The target is the RlpA-like protein double-psi beta-barrel domain-containing protein from Magnoliopsida.

Target sequence: MAASSPSGTLTCAGTAYPTCSPPVSSSTAALLTLNDFSEGGDGGGPSECDESYHANTERVVVLSIGWYAGGSRCGKMINITASNGRKMTVKVVDECDSRNGCDPGHAGQPPCRNNIVDGSKAVWEALGLNQDLGVVPITWSMA

Starting minibinder sequence: SREEFEREHREVLRRMKGLIYQMDLDEYADEILERAREEIRRKGVTDLNQRELVALIFRLAAEIKAER

All structures here are computed, and every gain, loss or tie in binding is a prediction rather than a measurement.

## Candidate 1

What does D24E do in the loop after the binder's first helix?

Prediction: The candidate is far inferior to the starting design by the score. D24 lies against target R113 and forms a salt bridge with it, whereas the mutant cannot be placed reliably on the target. Glutamate keeps the charge, so its extra length may fit this loop poorly.

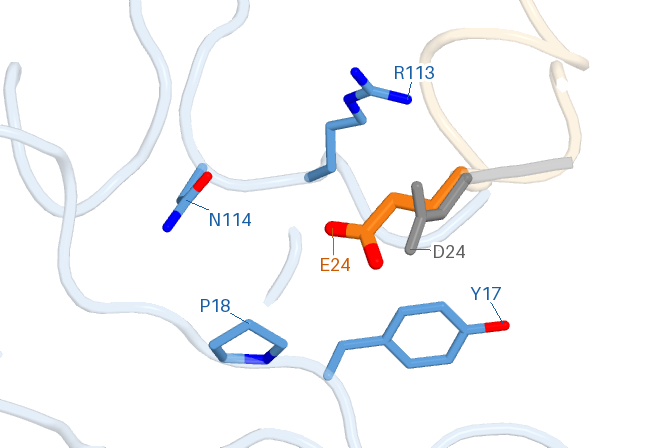
D24E laid onto the earlier pose near target R113 and N114, with the old side chain gray, the new one orange and target residues blue. The close-ups each come from a single predicted structure, whose polar contacts are dashed; the description keeps to bonds found in a majority of the models.

## Candidate 2

How does the binder fare with R15H and Y21Q in helix 1, plus D24L in the loop?

Prediction: By the score it is far inferior, and the starting design stays. Originally R15 rests on target N35 and D42, Y21 on target V135, and D24 pairs with target R113. The mutations remove charges and an aromatic ring together, and with no dependable pose, the cost cannot be divided among them.

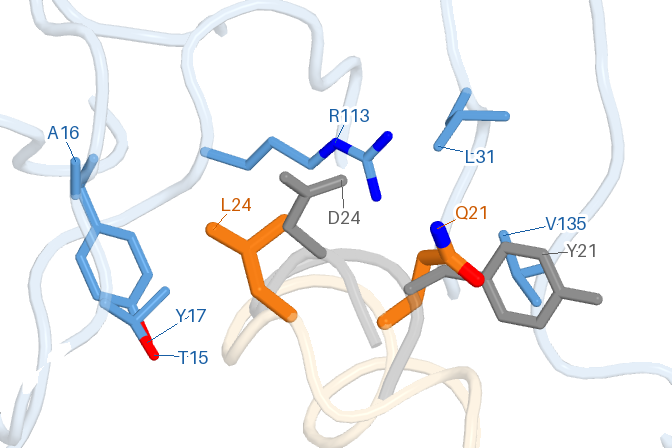
Y21Q and D24L, with target Y17, L31, R113 and V135.

## Candidate 3

What follows from R15L, K17R and G18Y, all in helix 1?

Prediction: The result is far inferior by the score, and none is kept. R15 loses its charge beside target D42, and arginine replaces the lysine that hydrogen-bonds to the backbone of target D132. G18 only grazes target T33, G134 and V135, where a tyrosine ring may lack room. The new pose is too uncertain to confirm this.

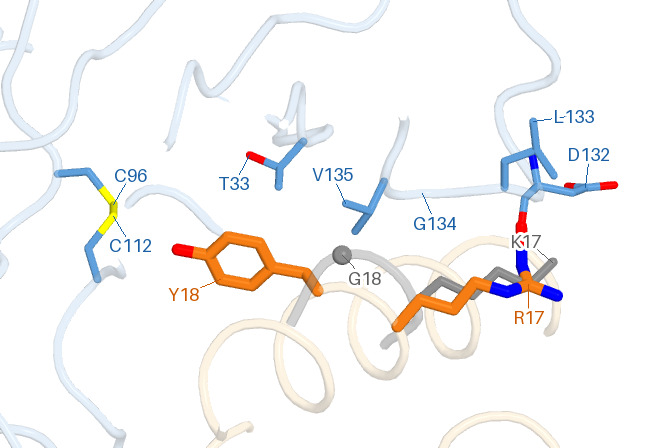
K17R and G18Y, with target T33, D132, L133, G134 and V135.

## Candidate 4

What if G18K in helix 1 joins Q50E and F58R in helix 3?

Prediction: This candidate is far inferior by the score and is dropped. All three original residues touch the target lightly, Q50 at target D42 and Q109, and F58 at target Y17. Lysine may crowd position 18, and glutamate may repel target D42, but no trustworthy pose emerges to test either idea.

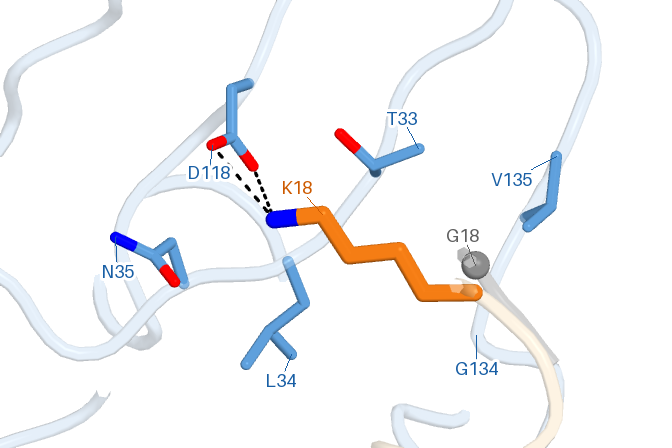
G18K, with target T33, L34, G134 and V135.

## Candidate 5

What is the effect of Y21R alone, in helix 1?

Prediction: The score rates it far inferior, so tyrosine stays. Y21 lies against target V135, while the arginine version finds no convincing placement. A flat aromatic ring probably covers this nonpolar spot better than a flexible, charged side chain.

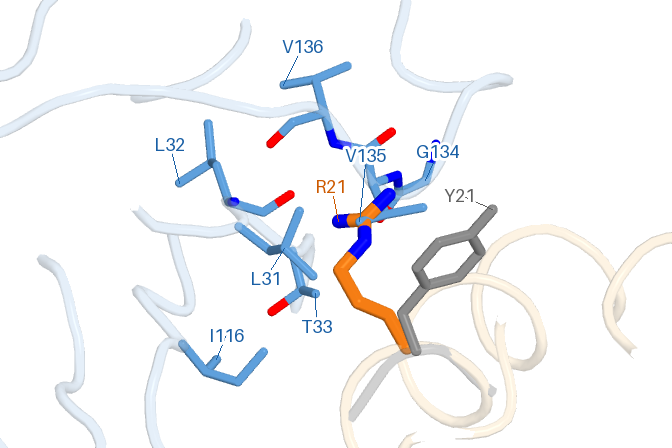
Y21R laid onto the earlier pose, with target L31, T33 and V135.

## Candidate 6

How do L19I and Q22S in helix 1 combine with F58H in helix 3?

Prediction: Together they are far inferior by the score and are discarded. L19 has no lasting contact and F58 very little. Q22, however, hydrogen-bonds to target T33, nestles against target C112 and I116, and pairs its backbone with that of target R113. Serine's short reach is a plausible culprit, though the pose is uncertain and the mutation is not isolated.

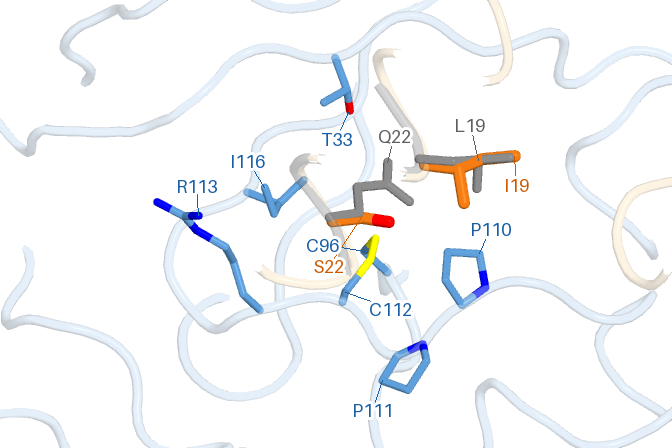
Q22S and L19I laid onto the earlier pose, with target T33, C112, R113 and I116.

## Candidate 7

What comes of R14A in helix 1, N49D in the loop before helix 3, and F58L in that helix?

Prediction: Superior by the score, this becomes the best design so far, and all three mutations carry forward. R14 contacts target L34, hydrogen-bonds to target Q131 and forms a salt bridge with target D132, but it also sits near the positive target K121. A14 simply rests on target D132, as binder R10 now does too.

L58 settles against target P110, while position 49 still makes no lasting contact. Relief of charge repulsion or the new nonpolar contact could explain the gain, but their shares are unknown.

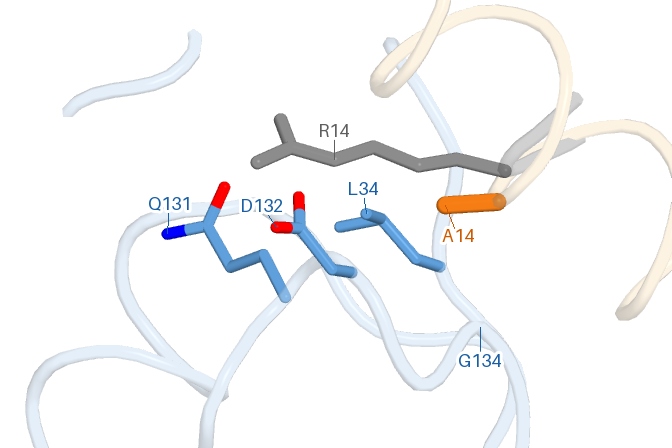
R14A, with target L34, Q131, D132 and G134.

## Candidate 8

What does Q50R do in helix 3?

Prediction: It is superior by the score and joins the best design so far. In the preceding design, Q50 hydrogen-bonds to target N35 and leans on target D42. R50 gives up the first contact, keeps the second and adds a hydrogen bond between its backbone and that of target D42. Positive charge may suit this acidic spot, although no salt bridge appears.

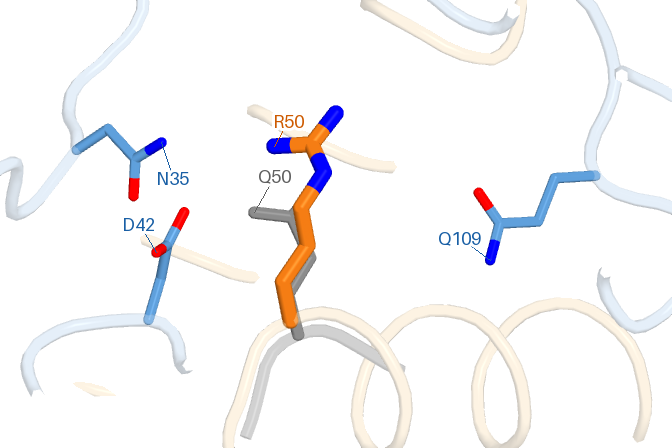
Q50R, with target N35, D42 and Q109.

## Candidate 9

What happens with Y21F in helix 1, D24N in the loop and D26T in helix 2?

Prediction: The trio is inferior by the score and is not kept. F21 still covers target V135 but lacks the backbone hydrogen bond Y21 makes to target R113. Both salt bridges to that arginine vanish, as N24 merely lies against it and T26 offers a hydrogen bond. Neutralizing both acids may be the cost, though Y21F could contribute.

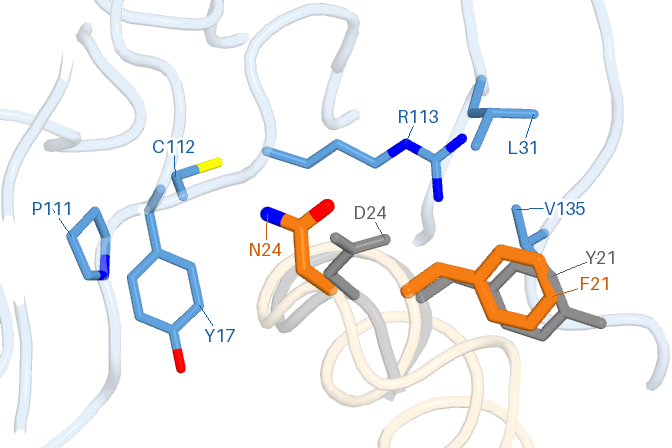
Y21F and D24N, with target L31, C112, R113 and V135.

## Candidate 10

How does helix 1 respond to A14S and Q22T?

Prediction: The score places this pair far inferior to the best design so far, which stands. A14 rests on target D132, while Q22 here hydrogen-bonds to target T33 and D118 and fits against target C96, C112 and I116. Threonine, like serine, may be too short for that network. No reliable pose results, and A14S could share the blame.

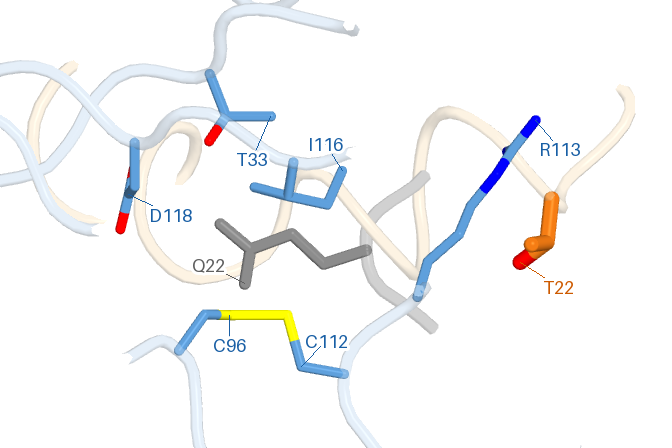
Q22T laid onto the earlier pose, with target T33, C96, C112, I116 and D118.

## Candidate 11

What about R10Y, in helix 1?

Prediction: Tyrosine is inferior by the score, so arginine remains. R10 lies against target D132 and forms a salt bridge with it, whereas Y10 only brushes it. Losing the charge pair probably outweighs the contacts gained between binder D24 and target R113, and between binder L58 and target P110.

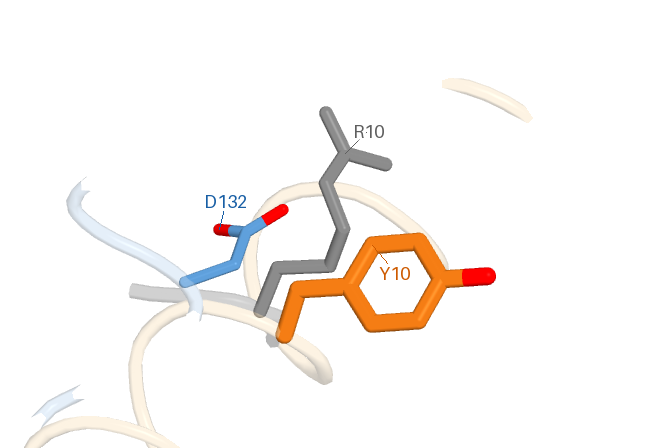
R10Y, with target D132.

## Candidate 12

What do L53K and A61H bring to helix 3?

Prediction: They yield a design that is superior by the score, and both carry forward. L53 has no persistent contact, but K53 forms a salt bridge with target D42. Binder K17 also gains a hydrogen bond to the backbone of target L133. Neither A61 nor H61 engages the target steadily, so the salt bridge is an appealing explanation, though L53K is not tested alone.

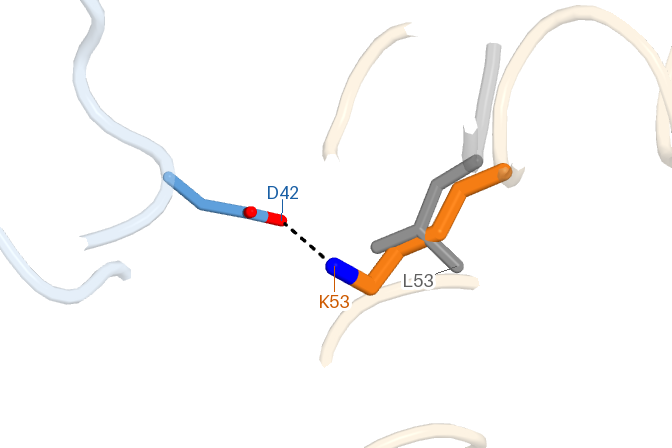
L53K, with target D42.

## Candidate 13

Where do A14L and G18L in helix 1, with D49E in the loop before helix 3, leave the design?

Prediction: They leave it far inferior by the score and are set aside. L14 still meets target D132, and L18 presses on target T33, L34 and G134, while E49 loses a faint contact with target D42. Elsewhere, binder K17 comes off target V135 and binder Q22 off target C112. The added bulk may prop helix 1 away from its other contacts.

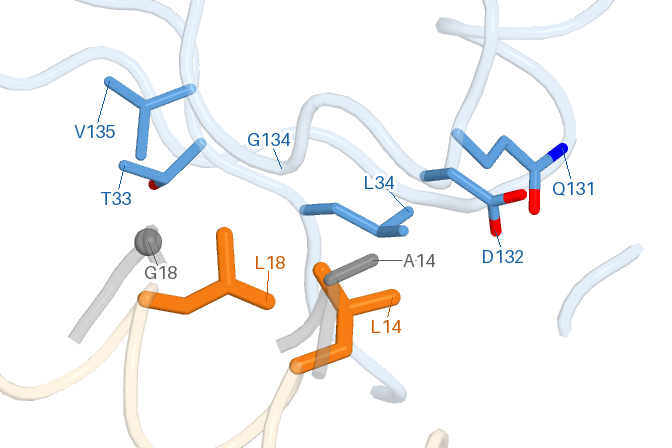
A14L and G18L, with target T33, L34, D132 and G134.

## Candidate 14

What is the outcome of A14V and R15N in helix 1?

Prediction: By the score, the candidate is far inferior and goes no further. V14 keeps the contact with target D132, and N15 hydrogen-bonds to target D42, which R15 only skims. However, binder R10 loses its hold on target D132, including the salt bridge, and binder K17 leaves target V135. Either mutation might shift the helix, as both residues favor helices less than those they replace.

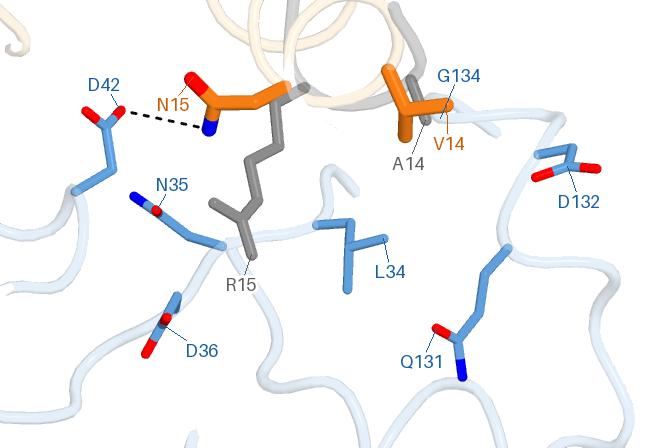
R15N and A14V, with target L34, D42 and D132.

## Candidate 15

What does K17R do on its own in helix 1?

Prediction: The score is about level, and the best design so far keeps its lysine. R17 still lies on target V135 but lacks the hydrogen bond to the backbone of target L133. Binder R15 gains contact with target D42, and binder Y21 with target L31, which may offset the loss.

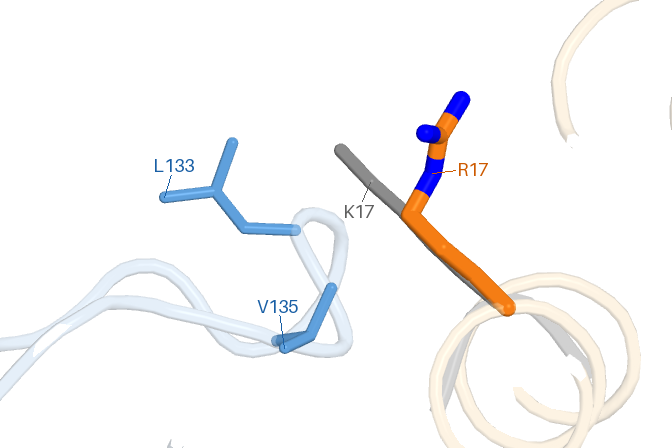
K17R, with target L133 and V135.

## Candidate 16

And if K17R in helix 1 is paired with D24G in the loop?

Prediction: This is roughly a tie by the score, and neither mutation is adopted. R17 again keeps target V135 and drops the bond to target L133, while binder R15 settles on target D42. G24 gives up the salt bridge to target R113 with no evident penalty. That bridge appears dispensable here, perhaps because binder D26 also pairs with the arginine.

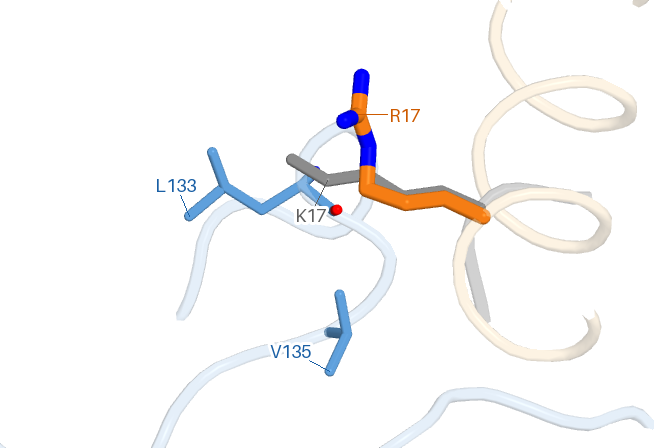
K17R in this double mutant, with target L133 and V135.

## Candidate 17

How does K53F fare in helix 3?

Prediction: Phenylalanine proves far inferior by the score, so lysine stays. The salt bridge with target D42 dwindles to a glancing touch, and binder Y21 loses its backbone hydrogen bond to target R113. This isolated mutation supports the inference that the acidic site prefers a positive partner to a nonpolar one.

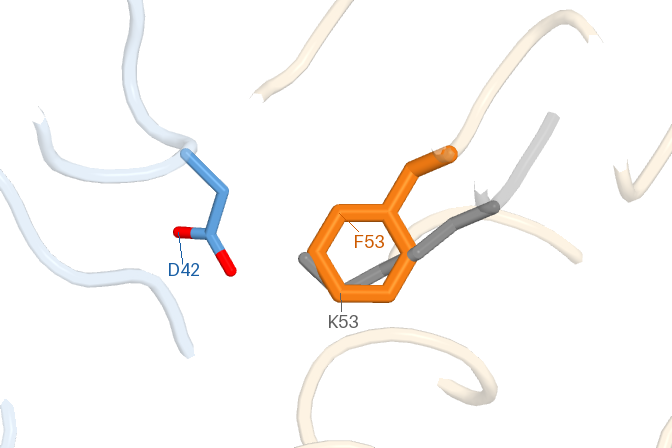
K53F, with target D42.

## Candidate 18

What results from K17P in helix 1?

Prediction: It is far inferior by the score and is not retained. K17 hydrogen-bonds to the backbone of target L133 and rests on target V135. P17 makes no lasting contact, and the binder adopts a different pose. Proline lacks the backbone hydrogen a helix needs, so it probably distorts this contact-rich segment.

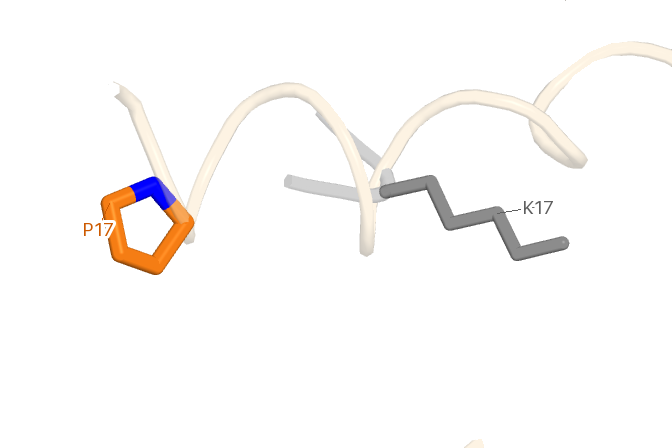
K17P, with the earlier binder laid onto this candidate's pose.

## The design and its target

The overall best is candidate 12, which carries R14A, N49D, Q50R, L53K, F58L and A61H. It is far superior to the start by the score, and its interface is predicted with confidence.

Final sequence: SREEFEREHREVLARMKGLIYQMDLDEYADEILERAREEIRRKGVTDLDRREKVALILRLHAEIKAER

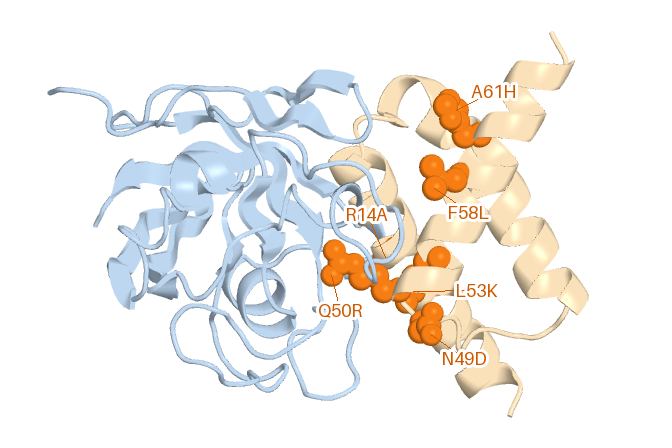
The final complex, with the target pale blue, the binder pale orange and side chains that differ from the start as orange spheres.

Along binder helix 1, the predictions favor arginine at 10 for target D132, and lysine or arginine at 17 and an aromatic ring at 21 for target V135. They also favor alanine at 14, glycine at 18 and glutamine at 22, which reaches target T33, C112 and I116, though these three positions change only alongside others. Target R113 appears to want an acidic partner, with D26 present and D24 replaceable by glycine.

On binder helix 3, the predictions favor positive side chains at 50 and 53, facing target D42. Binder M23, R51 and V54 complete the modelled interface against target A107, Q109 and P110, but go untested.

The predictions argue against tyrosine at 10, proline at 17, arginine at 21, glutamate at 24 and phenylalanine at 53. More tentatively, they discourage bulk at 14 and 18, a shorter side chain at 22, and removing both acids beside target R113.